# Reading a nanobody interface with a thioredoxin related protein

Our target is a thioredoxin related protein from Gammaproteobacteria, possibly a single domain of it: MNIVNYSTLRAIEIADLFHQCVHSIDTSVYSNEQQEAWAITPPDYQKWASRLLIKKPYLAIIDGRVAGFIELDPDGHIDCMYTCVDFQRRGVAKALFDHILAIATNSGIKRLYVEASIIAKPLFEKFGFETLQENSIERNQQILTNFSMQKLL

Our starting binder is this nanobody: QVQLVESGGGMVQPGGSLRLSCAASGFSFRHRWMSWVRRAPGKGPEWVSDISPDGEYTYYADSVKGRFTISRDNAKNTLYLQMNSLKPEDTALYYCVKGSMMTPGGFGSWGQGTQVTVSS

The predicted pose of the binder on its target:
């Protein structure tokens, strides 16, 4: 497994990985309608290509495939982190996190932070993040919850 | 910590114009995609517009194309929505939304909203 910089040749593959990840979530957590709203079918590849030119995620490569990606903004924000369902329990998430942790430390970033879903919260706890706040927003008669979390460096 | 404060709503006659603002703090505004979402009375949320971090790419719902313009000022951490040729159907609570790719289902941080009312 290699952690590499973003290449524009991977943009379609990254968009497809995100779409697969979202649509694989248990529908008791996010309904089919919520999954489609977040990850439209088919993916908007032009919007993804534009995003990735700015975000320039780090990629985990296994067997020539993108196994996962992570986005680290210059201020320490983790905007996106997804791992392919085909490569689960291969240490992909930890390898990606350890990579951006080293970059953040070497760049003088003092704080990593994220808005984690209910599903992602335990993962970030394992990475040493603490919960600052639970955020609950009512939209269309549904309560949507995320967690503001941080790790001080 | 993240704060999004919308302003600039009000009452206007059909055909009128309004400019909405959203003051952002507590995050790196210049590195985030930002959105406007609206909620009309008795209806679910409707996506209105997206803008890229550098402002170079903009997207609009079909219902507002040609009438609404999204923009941003990264030096002021402010998002804007210029609304022209307003119709009664545009009456809604308008929300500034910080996108989050870690929260599937389109969920992210958003403000309290600013009311736009279009009536004669």

Numbering runs sequentially along each chain, with no antibody scheme. Everything I say about binding comes from scoring the interfaces of predicted structures, so both structures and outcomes are computed rather than measured.

The site includes a target helix bearing K47, S50, R51, I54 and K55, and an acidic stretch with target D73, D75 and D79. The binder's CDR1 and CDR2 loops meet these. CDR3 reaches the hydrophobic surface around target C80 and M81, and the strands carrying target E115, I137 and N146. Each candidate makes substitutions in the current lead, the best binder so far.

## CDR1 and the acidic stretch

We begin with S28->T, H31->Y and W33->F, all in CDR1. What they do to predicted binding is strengthen it. Binder T28 hydrogen-bonds to target D75 through its side chain, where serine used the backbone. Binder Y31 keeps histidine's contacts with target K55 and P74 and spreads its larger ring onto D73 and D75. Binder F33 stays on target R51 while trading K47 for K55, and binder R32 exchanges its salt bridge to target E115 for bridges to D73 and D75. We cannot divide the credit, and all three substitutions go forward in the current lead.

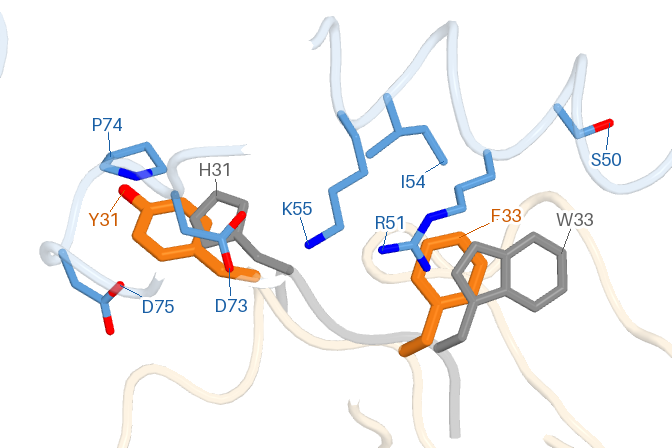
H31->Y and W33->F near target R51, K55, D73, P74 and D75, with old side chains gray, new ones orange and target residues blue. These views use one predicted model apiece and draw its polar contacts as dashes; the text follows the consensus of the predictions, so the two can differ.

## CDR3 and the hydrophobic surface

With Y31->F, Y57->F in CDR2 and M102->F in CDR3, the binder's modelled hold on the target loosens greatly. Binder M102 had nestled against target C80, M81, V114 and F124, its backbone bonded to that of S117. The pose now shifts, and phenylalanine lands on target K47 instead. Binder F31 loses the backbone bond to target K55, while binder F57 packs as tyrosine did. Perhaps a rigid ring cannot follow where flexible methionine goes.

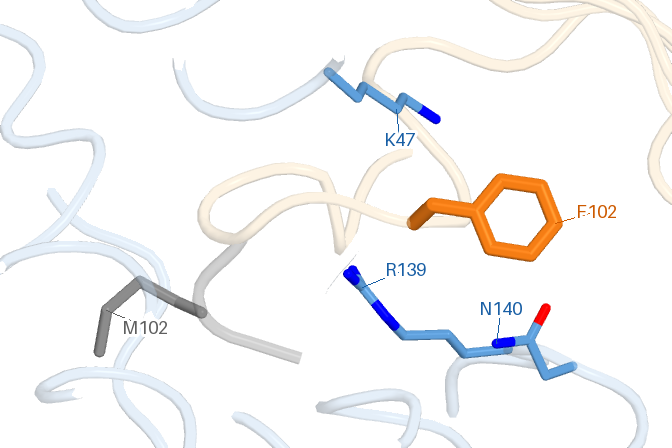
M102->F near target K47, R139 and N140, with the old binder laid onto the new pose.

Y31->W, M102->S and the CDR2 substitution Y59->D likely make a looser binder than the current lead, by prediction. Binder S102 gives up the hydrophobic cluster for a backbone bond to target W38, and binder D59 no longer rests on target K47. Binder W31 moves toward target I54 as the pose shifts, and binder R32 loses its bridges to target D73 and D75. Serine may be too small and polar to anchor CDR3.

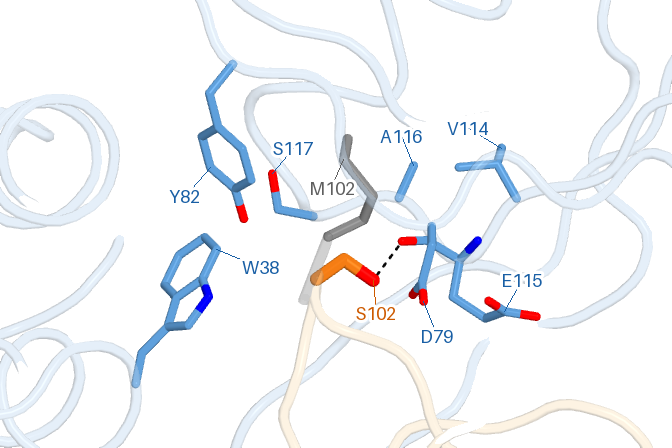
M102->S among target W38, D79, Y82, V114 and S117.

Under the variant with Y57->K and, in CDR3, G106->I and F107->V, interaction with the target is expected to be disfavoured. Binder K57 loses tyrosine's contacts with target S50 and I54. In a shifted pose, binder I106 takes up target C80, M81 and V114, and binder V107 leaves target I137 to pair backbones with E115. These gains seem to come at the expense of binder M101 and M102, which both lose target C80.

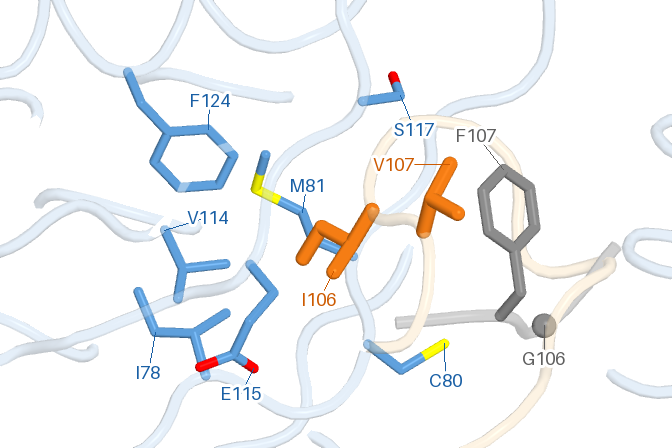
G106->I and F107->V near target C80, M81, V114 and E115, with the old binder laid onto the new pose.

Next to the current lead, the candidate with F33->S plus T103->I and G108->D in CDR3 is predicted to bind far worse. It has no reliable pose, so I can describe only what was there before. Binder F33 lay against target R51 and K55, binder T103 against target E115, A116 and N146, and binder G108 just grazed target N146. Losing the ring or crowding CDR3 could each be responsible.

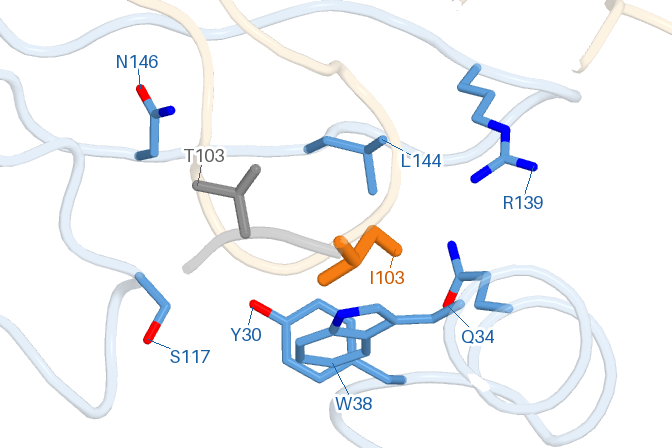
T103->I with target Y30, W38, S117 and N146.

Against the current lead, the candidate with Y31->E, M102->D and G108->I loses heavily on computed affinity. Again the binder cannot be placed with confidence. My inference is that glutamate at binder position 31 is repelled by target D73 and D75, while aspartate at 102 would have to shed water to sit on a hydrophobic surface.

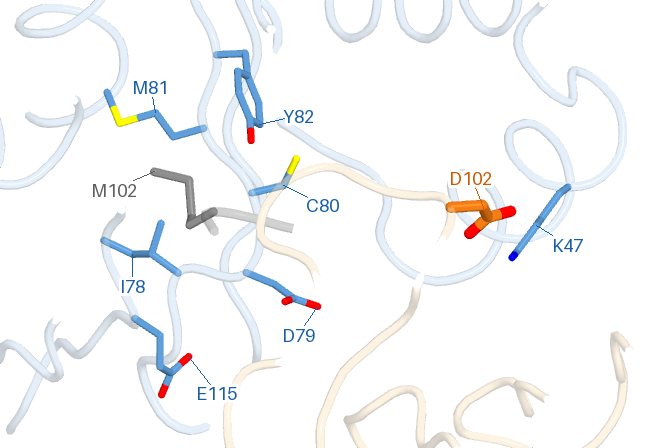
M102->D near target D79, C80, M81 and E115, with the variant laid onto the earlier design's pose.

Now take G99->I alone, early in CDR3. What it does to predicted binding is strengthen it greatly. The glycine only brushed target D79, and isoleucine has no steady partner on the target. Nearby, binder M102 gains packing on target D79 and binder T103 a hydrogen bond to target N146, while binder K98 loses its bridge to target E115. Direct contacts don't explain so large a gain; possibly the branched side chain steadies the loop. This candidate becomes the current lead.

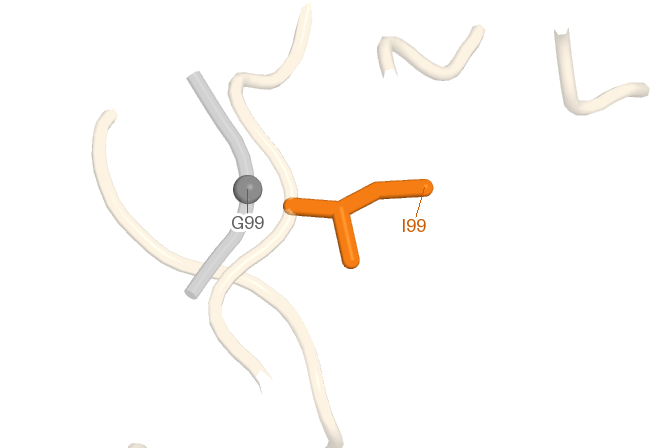
G99->I, with no target residue close enough to be drawn.

## The flanking loops and the middle of CDR3

With T28->D, the binder's predicted hold loosens. Threonine offered a hydrogen bond to target D75, whereas aspartate sets a negative charge beside it. Repulsion is the plausible cause, and the return of the bridge from binder K98 to target E115 does not make up the difference.

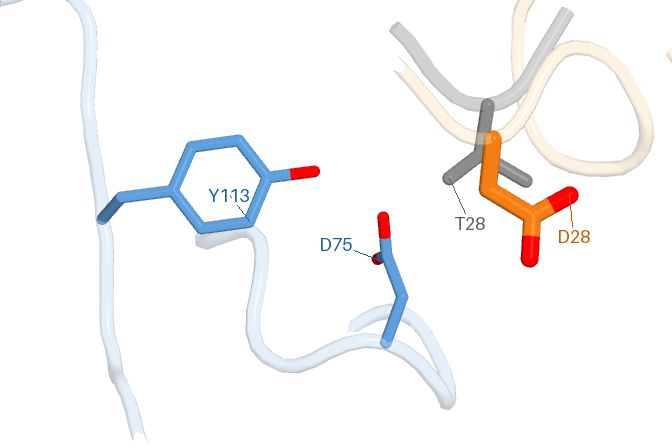
T28->D beside target D75 and Y113.

Y57->A, Y59->F and F107->L likely leave the modelled binder neither tighter nor looser than the current lead. Binder A57 largely lets go of target S50 and I54. Binder F59 loses the hydrogen bond to target S50 but still lies against it and K47. Binder L107 drops phenylalanine's faint contacts with target I137 and R139. These lost contacts appear dispensable, and we keep the current lead.

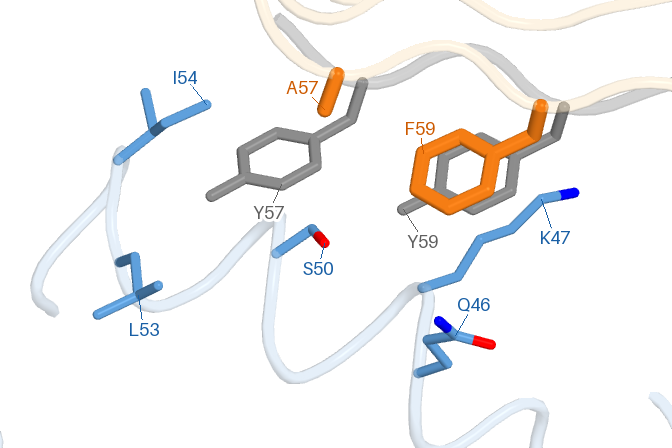
Y57->A and Y59->F along target K47, S50 and I54.

Under the variant with Y57->F, M102->S and T103->S, interaction is predicted to be strongly disfavoured. Binder F57 keeps its place on the helix. Both serines hydrogen-bond to the backbone of target E115, but methionine's packing against target C80, M81, V114 and F124 is gone. New polar bonds seem a poor exchange for covering that nonpolar surface.

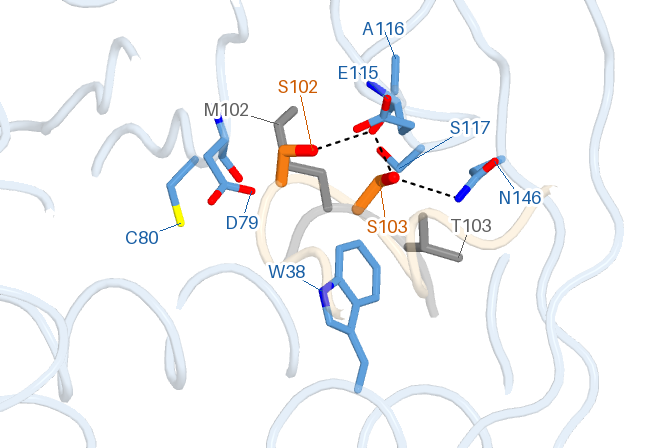
M102->S and T103->S among target D79, C80, E115, S117 and N146.

Next to the current lead, the candidate with T28->P, Y59->M and P104->T binds far worse in the prediction. Binder P28 has no hydroxyl to offer target D75, though binder M59 still reaches target K47. In CDR3, binder P104 had rested on the rings of target Y30 and W38, whereas threonine hardly reaches W38. Binder Y31 and R32 also lose hydrogen bonds. Since proline restricts the backbone, adding one and removing another may reshape both loops.

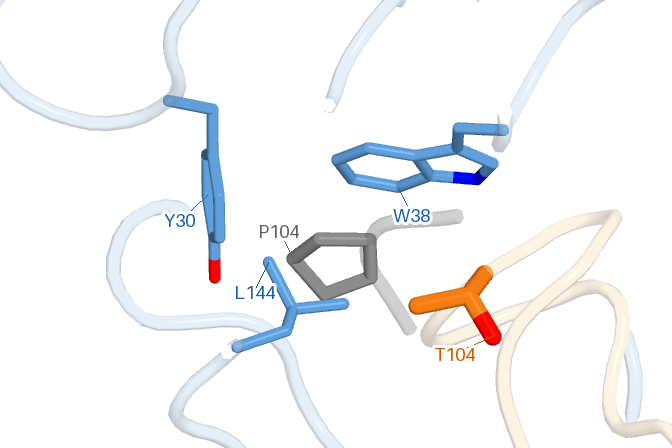
P104->T near target Y30, W38 and L144.

Against the current lead, the combination of Y31->R, S100->K and M102->V loses on predicted affinity by a wide margin. No dependable pose emerges to explain it. Binder S100, in CDR3, had only skimmed target E115, but the other substitutions remove the ring lying on target P74 and shorten the side chain reaching target F124. Either could matter.

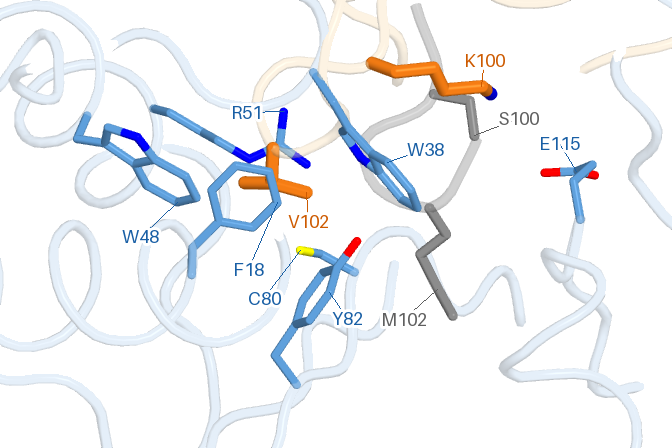
S100->K and M102->V near target W38, W48, C80 and E115, with the variant laid onto the earlier design's pose.

## The far side of CDR3 and the CDR2 edge

What Y57->Q, G105->W and F107->S do to computed binding is strengthen it. Binder Q57 keeps target S50 and releases I54. Binder W105 settles against target A37, where glycine made only glancing contact. Binder S107 replaces a barely engaged ring, touching target L144 and hydrogen-bonding to N146, a bond that binder T103 gives up. All three substitutions enter the current lead.

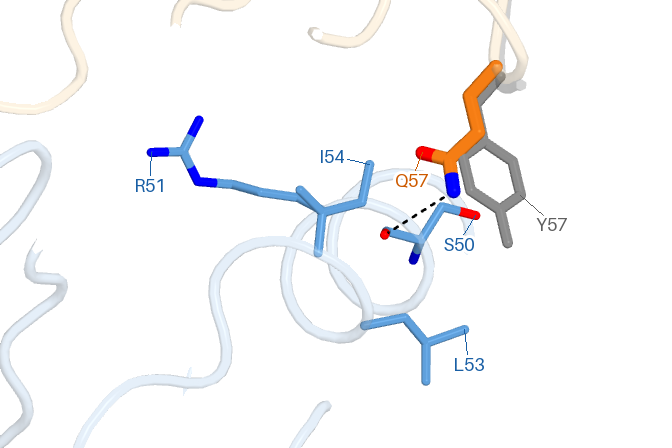
Y57->Q beside target S50, R51 and I54.

With S107->F alone, the predicted hold loosens. Phenylalanine bonds to target N146 only through its backbone and loses target L144, while binder R32 swings from target E115 to D73 and D75. This reversal isolates binder position 107, where a small hydroxyl side chain apparently fits better than a ring.

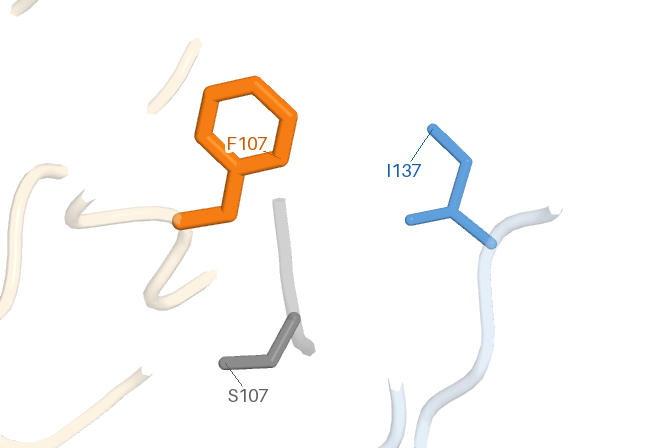
S107->F near target I137, with the old binder laid onto the new pose.

G108->P is expected to make the binder looser than the current lead. Proline presses against target N135 and I137, which glycine merely grazed, and binder M102 and W105 gain contacts too. Added packing doesn't explain a loss; the loop may need glycine's backbone freedom.

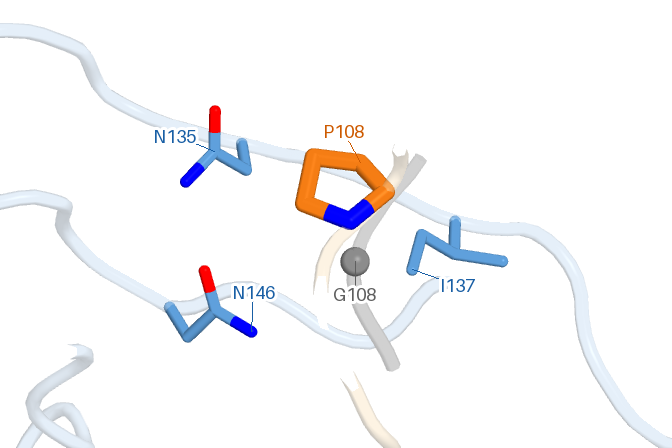
G108->P near target N135, I137 and N146.

Under the Q57->R variant, the modelled interaction is essentially unaffected. Arginine lies against target S50 just as glutamine does, and its charge finds no partner. The current lead keeps glutamine.

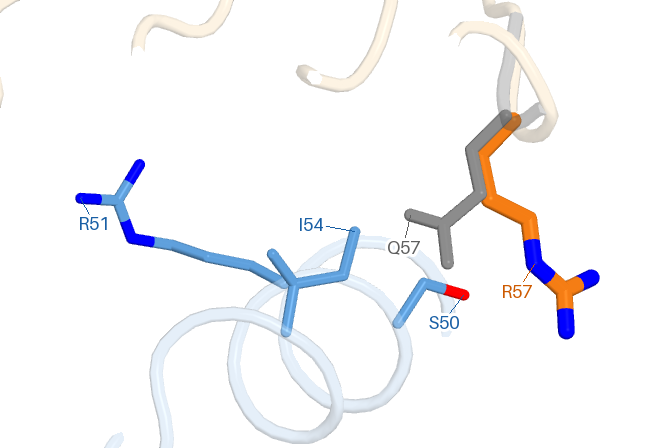
Q57->R beside target S50, R51 and I54.

## The whole interface

The best design overall carries S28->T, H31->Y, W33->F, Y57->Q, G99->I, G105->W and F107->S. Its interface is confidently modelled, and it is predicted to bind far better than the start.

Here is its sequence: QVQLVESGGGMVQPGGSLRLSCAASGFTFRYRFMSWVRRAPGKGPEWVSDISPDGEQTYYADSVKGRFTISRDNAKNTLYLQMNSLKPEDTALYYCVKISMMTPWGSGSWGQGTQVTVSS

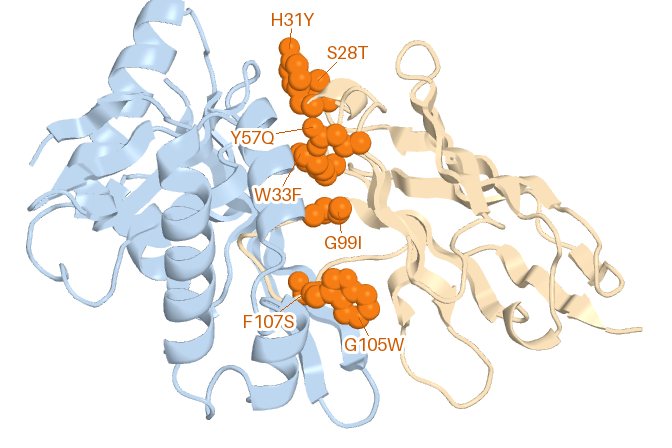
The whole final complex, with the target pale blue, the binder pale orange and side chains that differ from the start as orange spheres.

So what does this target want? The predictions favor flexible hydrophobic side chains in the middle of CDR3: binder M101 against target F18, W48 and C80, and binder M102 against target M81, V114 and F124. Every candidate replacing M102 fares worse, although each carries other substitutions too. Binder P104 and W105 extend the nonpolar contact toward target W38 and A37.

Single substitutions give the clearest preferences in the binder: isoleucine over glycine at 99, serine over phenylalanine at 107, glycine over proline at 108, and threonine over aspartate at 28. Tyrosine at 31 and phenylalanine at 33 are supported only as part of a group, while position 57 tolerates quite different side chains.

The predictions argue against placing negative charge beside target D75, trading the methionine packing for polar bonds, or adding CDR3 bulk that displaces the loop from the hydrophobic surface around target C80.